Designing a minibinder for a PCI domain-containing protein

The target was a PCI domain-containing protein from Bilateria.

Target sequence: MHVTQLCINHFNELNHLPFRRTTCLKYLVLANMLMKSGINPFDSQEAKPYKNDPEILAMTNLVSSYQNNDINEFEKILRTNRRNIMEDPFIREHIEDLLRNIRTQVLIKLIKPYTRIHIPFISKELNIDVCEVENLLVSCILDNTVSGRIDQVNQVLELNRESLGSARYNALDKWTSHLSSLHQAVVNKMA

Starting binder sequence: GGRRGRRRRRRRRRRRRRRRRELREKRINILKAIRVIARALEFAAESKMSEEDKKLILRIAGRLIDQIKKKIRKAEEEMRRLRR

Predicted starting complex, target first:
């Protein structure tokens, strides 16, 4: 487990931020969103006082919209809470990835019943322009999230690709063990 | 064998391939969550917060770590079944 100089430098850039506890809580809400755990981290007696903090509430509402794959609500919350959510570069980077993930999940559900689908139809259903749809599709095809190809002349997505890959969950065990060790080390420093 | 057997084998193979992709996507999201929790713990360790606030952060992080362990265990069990 490494504490990096990058983390220290980022903290120094955030010294003008008044609520260090709130920053950690926002990070934990973000992690909960990423893993789709289904628990509410603020259900404990100790966390209840922070449940209605406007900064935390914005993040928990964002979690709810993400869990429901509600693109419109997700984007609305980001627009109305831009300073709170997008000011931290670490949070911003992950939020942009989450927005792409929601768009990808809606796309996957939309294309599921088809072997051939027109890109303007996808554009209408996702409420993003054709160029954004094409960029999303290219990214998904390169990442093997979607198995298919784009016919740009006819503006059609053709689906029917074998996807080969092995899941490697054993590497995550090592990273989780390192995280558990870090957690214990912080606990020990408090003793 | 036969045409019906071939169709059934293709449908089963397609279902397995889709499930493997879903598990890969879950893996990436779990990895991102691990990194974000690590960031929160590092920030708590370096920050001037009250001991009460640090205990709060550690408790919530601990719950999320436990959930990550459960999700990894379930995913490994499912991947093992898909190989059969």
């Amino acid at each position: 487990m490494h504490v990096t100089q990058l983390c220290i430098n980022h903290f120094n850039e955030l010294n003008h931020l008044p609520f260090r506890r709130t920053t950690c809580l926002k990070y934990l809400v973000l992690a909960n969103m990423l893993m789709k755990s289904g628990i509410n981290p603020f259900d404990s007696q100790e966390a209840k006082p922070y449940k209605n903090d406007p900064e935390i509430l914005a993040m928990t509402n964002l979690v709810s919209s993400y869990q429901n794959n509600d693109i419109n609500e997700f984007e609305k919350i980001l627009r109305t809470n831009r300073r709170n959510i997008m000011e931290d570069p670490f949070i911003r980077e992950h939020i942009e990835d989450l927005l792409r993930n929601i768009r990808t999940q809606v796309l996957i559900k939309l294309i599921k019943p088809y072997t051939r689908i027109h890109i303007p139809f996808i554009s209408k259903e996702l409420n993003i322009d054709v160029c954004e749809v094409e960029n999303l599709l290219v990214s998904c095809i390169l990442d093997n999230t979607v198995s298919g190809r784009i016919d740009q002349v006819n503006q059609v997505l053709e689906l029917n690709r074998e996807s080969l890959g092995s899941a490697r969950y054993n590497a995550l065990d090592k990273w989780t063990s390192h995280l558990s060790s870090l957690h214990q080390a912080v606990v020990n420093k408090m003793a | 064998g036969g045409r019906r057997g071939r169709r059934r084998r293709r449908r089963r193979r397609r279902r397995r391939r889709r499930r493997r992709r879903e598990l890969r996507e879950k893996r990436i999201n779990i990895l991102k969550a691990i990194r974000v929790i690590a960031r929160a713990l590092e920030f708590a360790a370096e920050s001037k917060m009250s001991e009460e606030d640090k205990k709060l952060i550690l408790r919530i992080a601990g719950r999320l770590i436990d959930q990550i362990k459960k999700k990894i265990r379930k995913a490994e069990e499912e991947m093992r079944r898909l190989r059969r």

All structures and binding effects described here were predicted by computation, and none was measured experimentally.

Round 1. The mutation A40V left predicted affinity about the same. In the binder's first helix, Ala40 lay against target Tyr27 and Leu28, and the larger valine also reached Cys24. Nearby, binder Phe43 exchanged its contacts with target Arg20 and Thr23 for one with Phe19. The site apparently tolerated a little more hydrophobic bulk without rewarding it, and the starting design remained the incumbent.

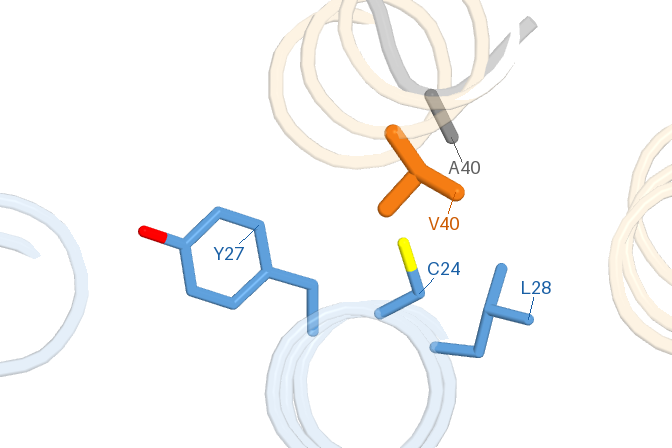
A40V beside target Cys24, Tyr27 and Leu28, with the old side chain in gray, the new one in orange and the target's residues in blue. Here and below, any dashes link polar atoms that lie close in one sampled model; some don't hold up in repeat predictions, and the text doesn't count them.

Round 2. Together, A33I, A44V and L64E weakened the modelled interaction. In the first helix, Ile33 kept alanine's contact with target Met35 but traded Ala31 for Leu34, while Val44 reached target Val186 from a position that had only grazed Cys24. In the second helix, Glu64 stayed against target Leu28 and Met35 but lost leucine's contact with Asn32. Placing a carboxylate among greasy side chains may have been costly, although no mutation was tested alone. All three were discarded.

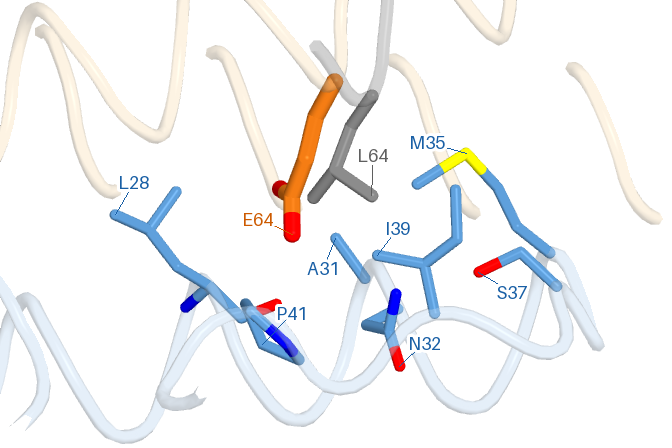
L64E with target Leu28, Asn32, Met35 and their neighbours.

Round 3. F43G increased predicted affinity. Phe43, late in the first helix, had rested on target Arg20, Thr23 and Cys24, whereas glycine only brushed Phe11 and Phe19. Its neighbours gained contacts, however: binder Glu42 met target Cys7 and Phe11, and binder Glu46 also met Phe11. Removing the ring may have let this end of the helix settle against the target, suggesting that a large side chain can make contacts and still obstruct a better fit. The F43G design became the incumbent.

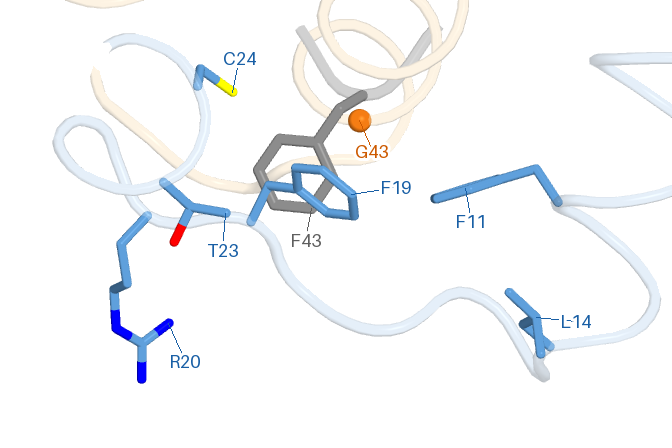
F43G with target Phe11, Phe19, Arg20, Thr23 and Cys24.

Round 4. R21L was predicted to be harmless but brought no clear gain. Binder Arg21, in the first helix, had formed a hydrogen bond to the backbone of target Thr145. Leucine's side chain cannot make such a bond, and it only skimmed Asn144 and Thr145. The bond therefore seemed to contribute little, and the incumbent stood.

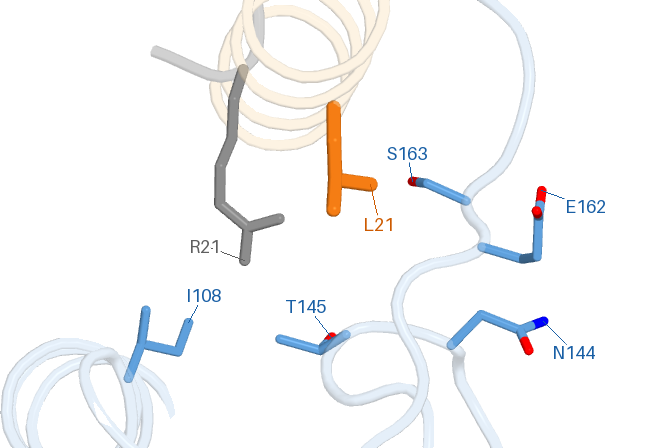
R21L near target Ile108, Asn144 and Thr145.

Round 5. With E42P, A45T and K54Q, the binder was far less likely to bind, by the model. Glu42 had touched target Cys7 and Phe11, but proline made only glancing contact with Asn15. Thr45 lost alanine's contact with target Val186, and Gln54, in the second helix, lost lysine's contact with Met190. Proline lacks the backbone hydrogen that a helix needs for bonding, so it may have distorted the first helix, but the other losses could also have mattered. The set was dropped.

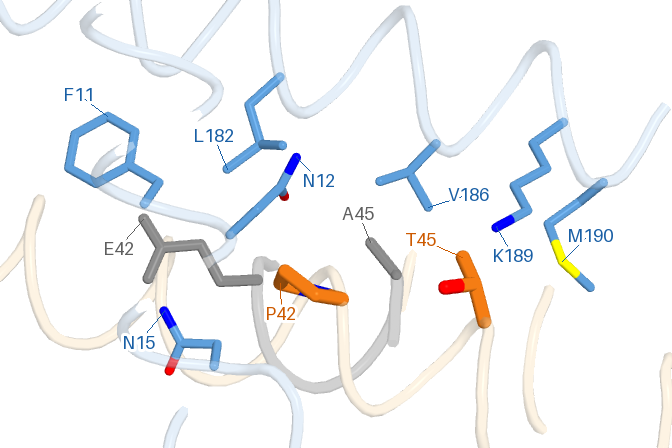
E42P and A45T with target Phe11, Asn15, Val186 and Met190.

Round 6. N29H made no appreciable difference to predicted affinity. Asn29, in the first helix, had sat loosely beside target Leu34 and Asn101, and histidine formed a hydrogen bond to Asn101. Elsewhere, binder Arg21 lost its bond to target Thr145. A surface hydrogen bond often gains little because it replaces bonds to water, which may have been the case here. Asn29 was retained.

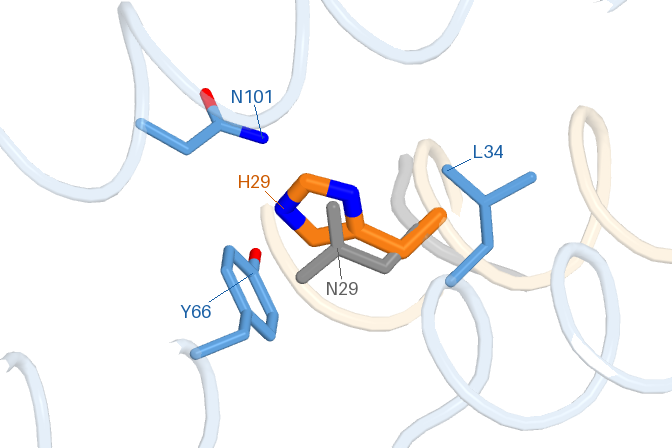
N29H beside target Leu34, Tyr66 and Asn101.

Round 7. At the same position, N29K was also expected to be neutral. Lysine gave up the light contacts with target Leu34 and Asn101 and brought a positive charge near target Lys36. A flexible side chain can ease such repulsion by turning toward solvent. With asparagine, histidine and lysine faring alike, position 29 appeared permissive, and the incumbent was unchanged.

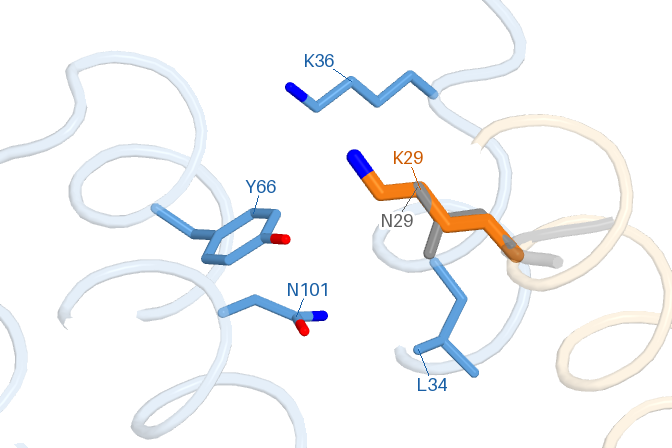
N29K near target Leu34, Lys36 and Asn101.

Round 8. The modelled interaction stayed about as strong with R21W. Tryptophan preserved arginine's hydrogen bond to the backbone of target Thr145, formed another with that residue, and lay against both it and Ile108. Binder Glu46, meanwhile, lost contact with target Phe11. Since neither leucine's sparse contacts nor tryptophan's richer ones shifted the outcome, position 21 probably carried little of the interface. The mutation was not kept.

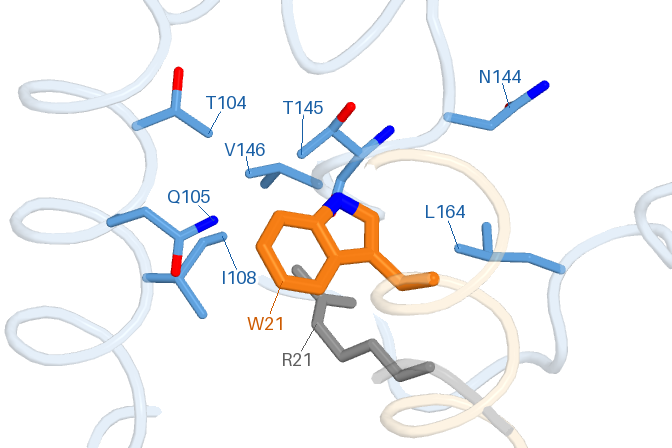
R21W with target Ile108, Asn144 and Thr145.

Round 9. Reversing a charge with R17E neither helped nor hurt predicted binding. Arg17, in the arginine-rich stretch of the first helix, had been close to the like charge of target Arg161. Glutamate removed that pairing and touched Ser163, but formed no salt bridge. The repulsion may have been mild to begin with, and the incumbent kept Arg17.

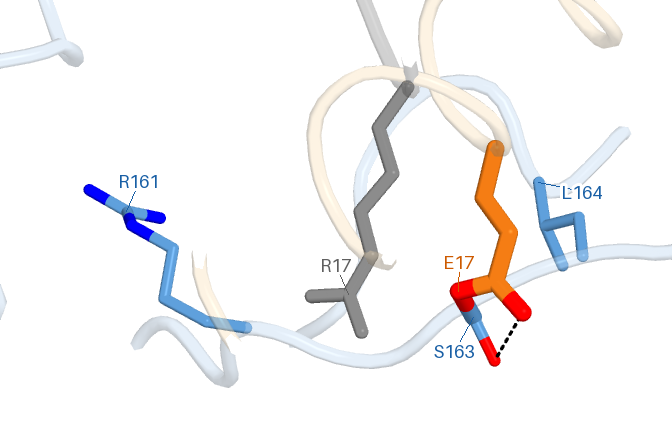
R17E near target Arg161, Ser163 and Leu164.

Round 10. The combination of R4G, E25F and R39M strengthened the modelled interaction. All three lay in the first helix. Position 4 had no lasting contact with the target before or after. Glu25 had only grazed target Ile108, whereas Phe25 rested against Asn101. Met39 kept arginine's contacts with target Phe19, Tyr27 and Phe90 and added Phe11. A flexible, uncharged side chain plausibly suited this aromatic cluster, although the gain could not be assigned to any one mutation. All three joined F43G in the new incumbent.

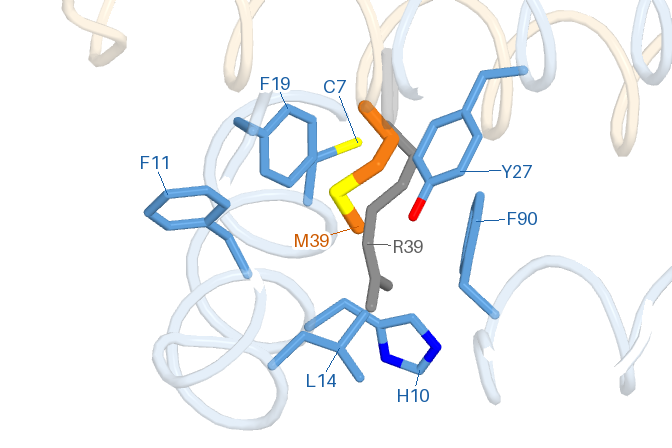
R39M among target Phe11, Phe19, Tyr27 and Phe90.

Round 11. Predicted affinity was essentially unchanged by E42Q. In the incumbent, Glu42 now lay against target Leu182, and glutamine met Phe11 instead. Binder Glu51 also gained a contact with target Met190. The negative charge at position 42 thus seemed dispensable when replaced by a similarly shaped, helix-compatible residue. With no clear gain, Glu42 stayed.

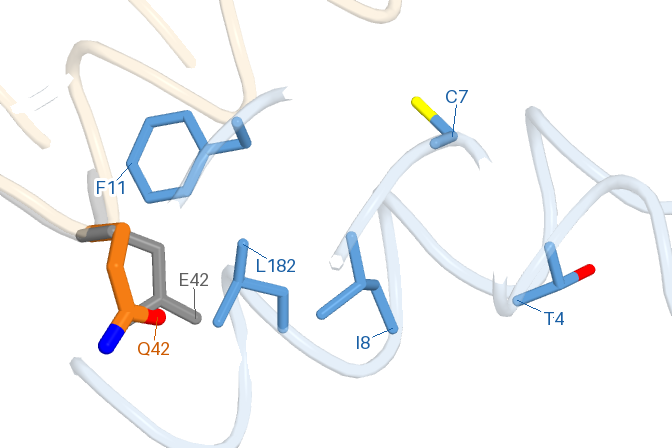
E42Q with target Cys7, Phe11 and Leu182.

Round 12. F25M, K32R and A44P together were predicted to be very harmful. The model could not place this variant reliably, so its contacts were unknown. In the incumbent's first helix, Phe25 had touched target Asn101, and Ala44 had lain lightly against Phe19 and Cys24. Binder Lys32 had contacted target Leu34 and formed a salt bridge with Asp97, close to the positive Arg100. Helix disruption by proline was a plausible cause, as in round 5, but neither round isolated it. None of these mutations was carried forward.

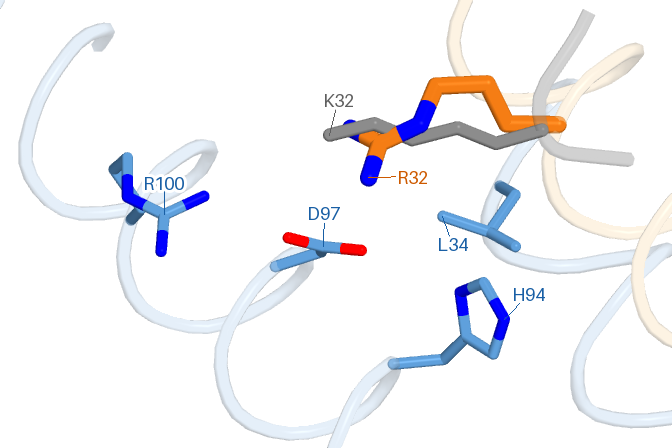
K32R, with the variant laid onto the earlier design's pose, near target Leu34, Asp97 and Arg100.

Round 13. Predicted affinity fell sharply with I37N, M39A and D53E. Ile37 had bridged target Leu28, Ala31 and Leu179, but the polar asparagine retained only Leu179. Ala39 still touched target Tyr27 and Phe90 but fell short of Phe11 and Phe19. In the second helix, Glu53 preserved aspartate's salt bridge with target Arg21. Lost hydrophobic contact at positions 37 and 39 was the likeliest explanation, though their shares could not be separated. The incumbent was retained.

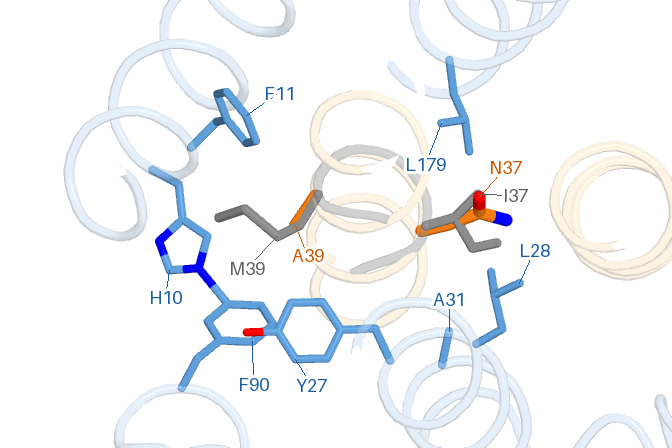
M39A and I37N with target Phe11, Tyr27, Leu28, Ala31, Phe90 and Leu179.

Round 14. Q67E had no clear effect on the modelled interaction. Glutamine and glutamate both lay against target Ile39 from the binder's second helix, and no other contact changed. The similar shapes apparently served equally well, with the new charge finding no partner. Gln67 remained.

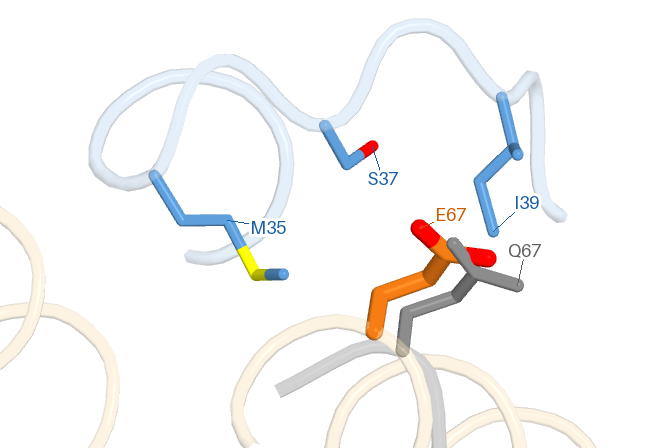
Q67E beside target Met35, Ser37 and Ile39.

Round 15. I34W, A61N and K69S were jointly expected to hurt binding severely. Ile34, in the first helix, had nestled against target Trp175 and Leu179, but tryptophan lost both and touched Val3 instead. In the second helix, Asn61 pressed a polar group against target Leu28, which alanine had only brushed. Ser69 lost lysine's contact with target Thr176 and its hydrogen bond to Ser180. Binder Ala33 and Ile37 also lost contact with target Ala31 and Leu28, respectively. An oversized ring may have disturbed the fit, but any of the mutations could have contributed, and all were set aside.

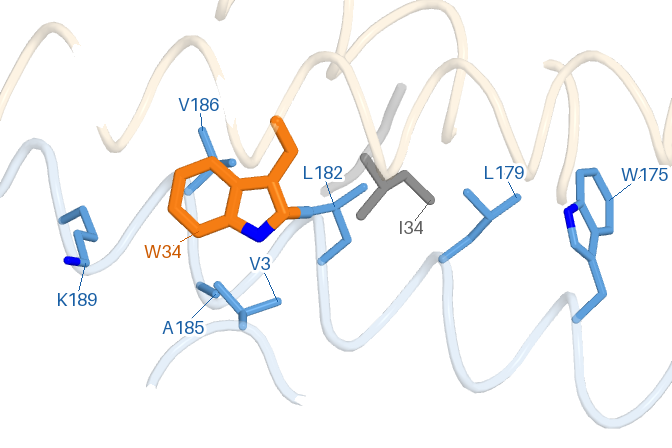
I34W with target Val3, Trp175, Leu179 and Leu182.

The best design overall was the incumbent from round 10, carrying R4G, E25F, R39M and F43G. It was predicted to bind far better than the starting design, and its interface was modelled with confidence.

Final binder sequence: GGRGGRRRRRRRRRRRRRRRRELRFKRINILKAIRVIAMALEGAAESKMSEEDKKLILRIAGRLIDQIKKKIRKAEEEMRRLRR

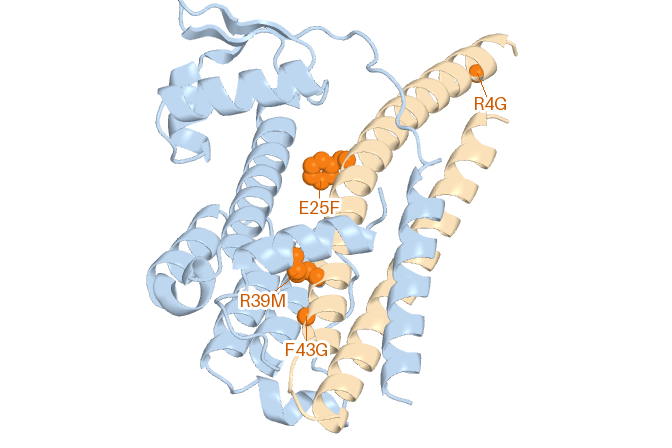
The final complex, with the target in pale blue, the binder in pale orange and the side chains that differ from the start as orange spheres.

For this target, the predictions favored a largely hydrophobic face spread over both binder helices. In the first helix, Ile34 and Ile37 covered target Leu179 and nearby residues, Val36 and Ala40 lay against Tyr27, and Met39 reached the cluster of Phe11, Phe19, Tyr27 and Phe90. In the second, Ile57, Ile60 and Leu64 covered target Leu28, while Leu58 met Val186, Val187 and Met190. Around this core, binder Lys32, Asp53 and Arg59 formed salt bridges with target Asp97, Arg21 and Glu46, respectively, and binder Lys69 formed a hydrogen bond to Ser180. Many of these positions were never varied, so their roles rested on modelled contacts alone.

The clearest predicted preference was for glycine over phenylalanine at binder position 43. Methionine at 39 and phenylalanine at 25 were favored as part of a group, while positions 17, 21, 29, 40 and 67, and glutamine at 42, offered tolerance without gain. With the caveat that each was tested alongside other mutations, the predictions favored avoiding proline at 42 or 44, polar or charged residues at 37, 61 or 64, a very short side chain at 39 or 69, and a bulky ring at 34.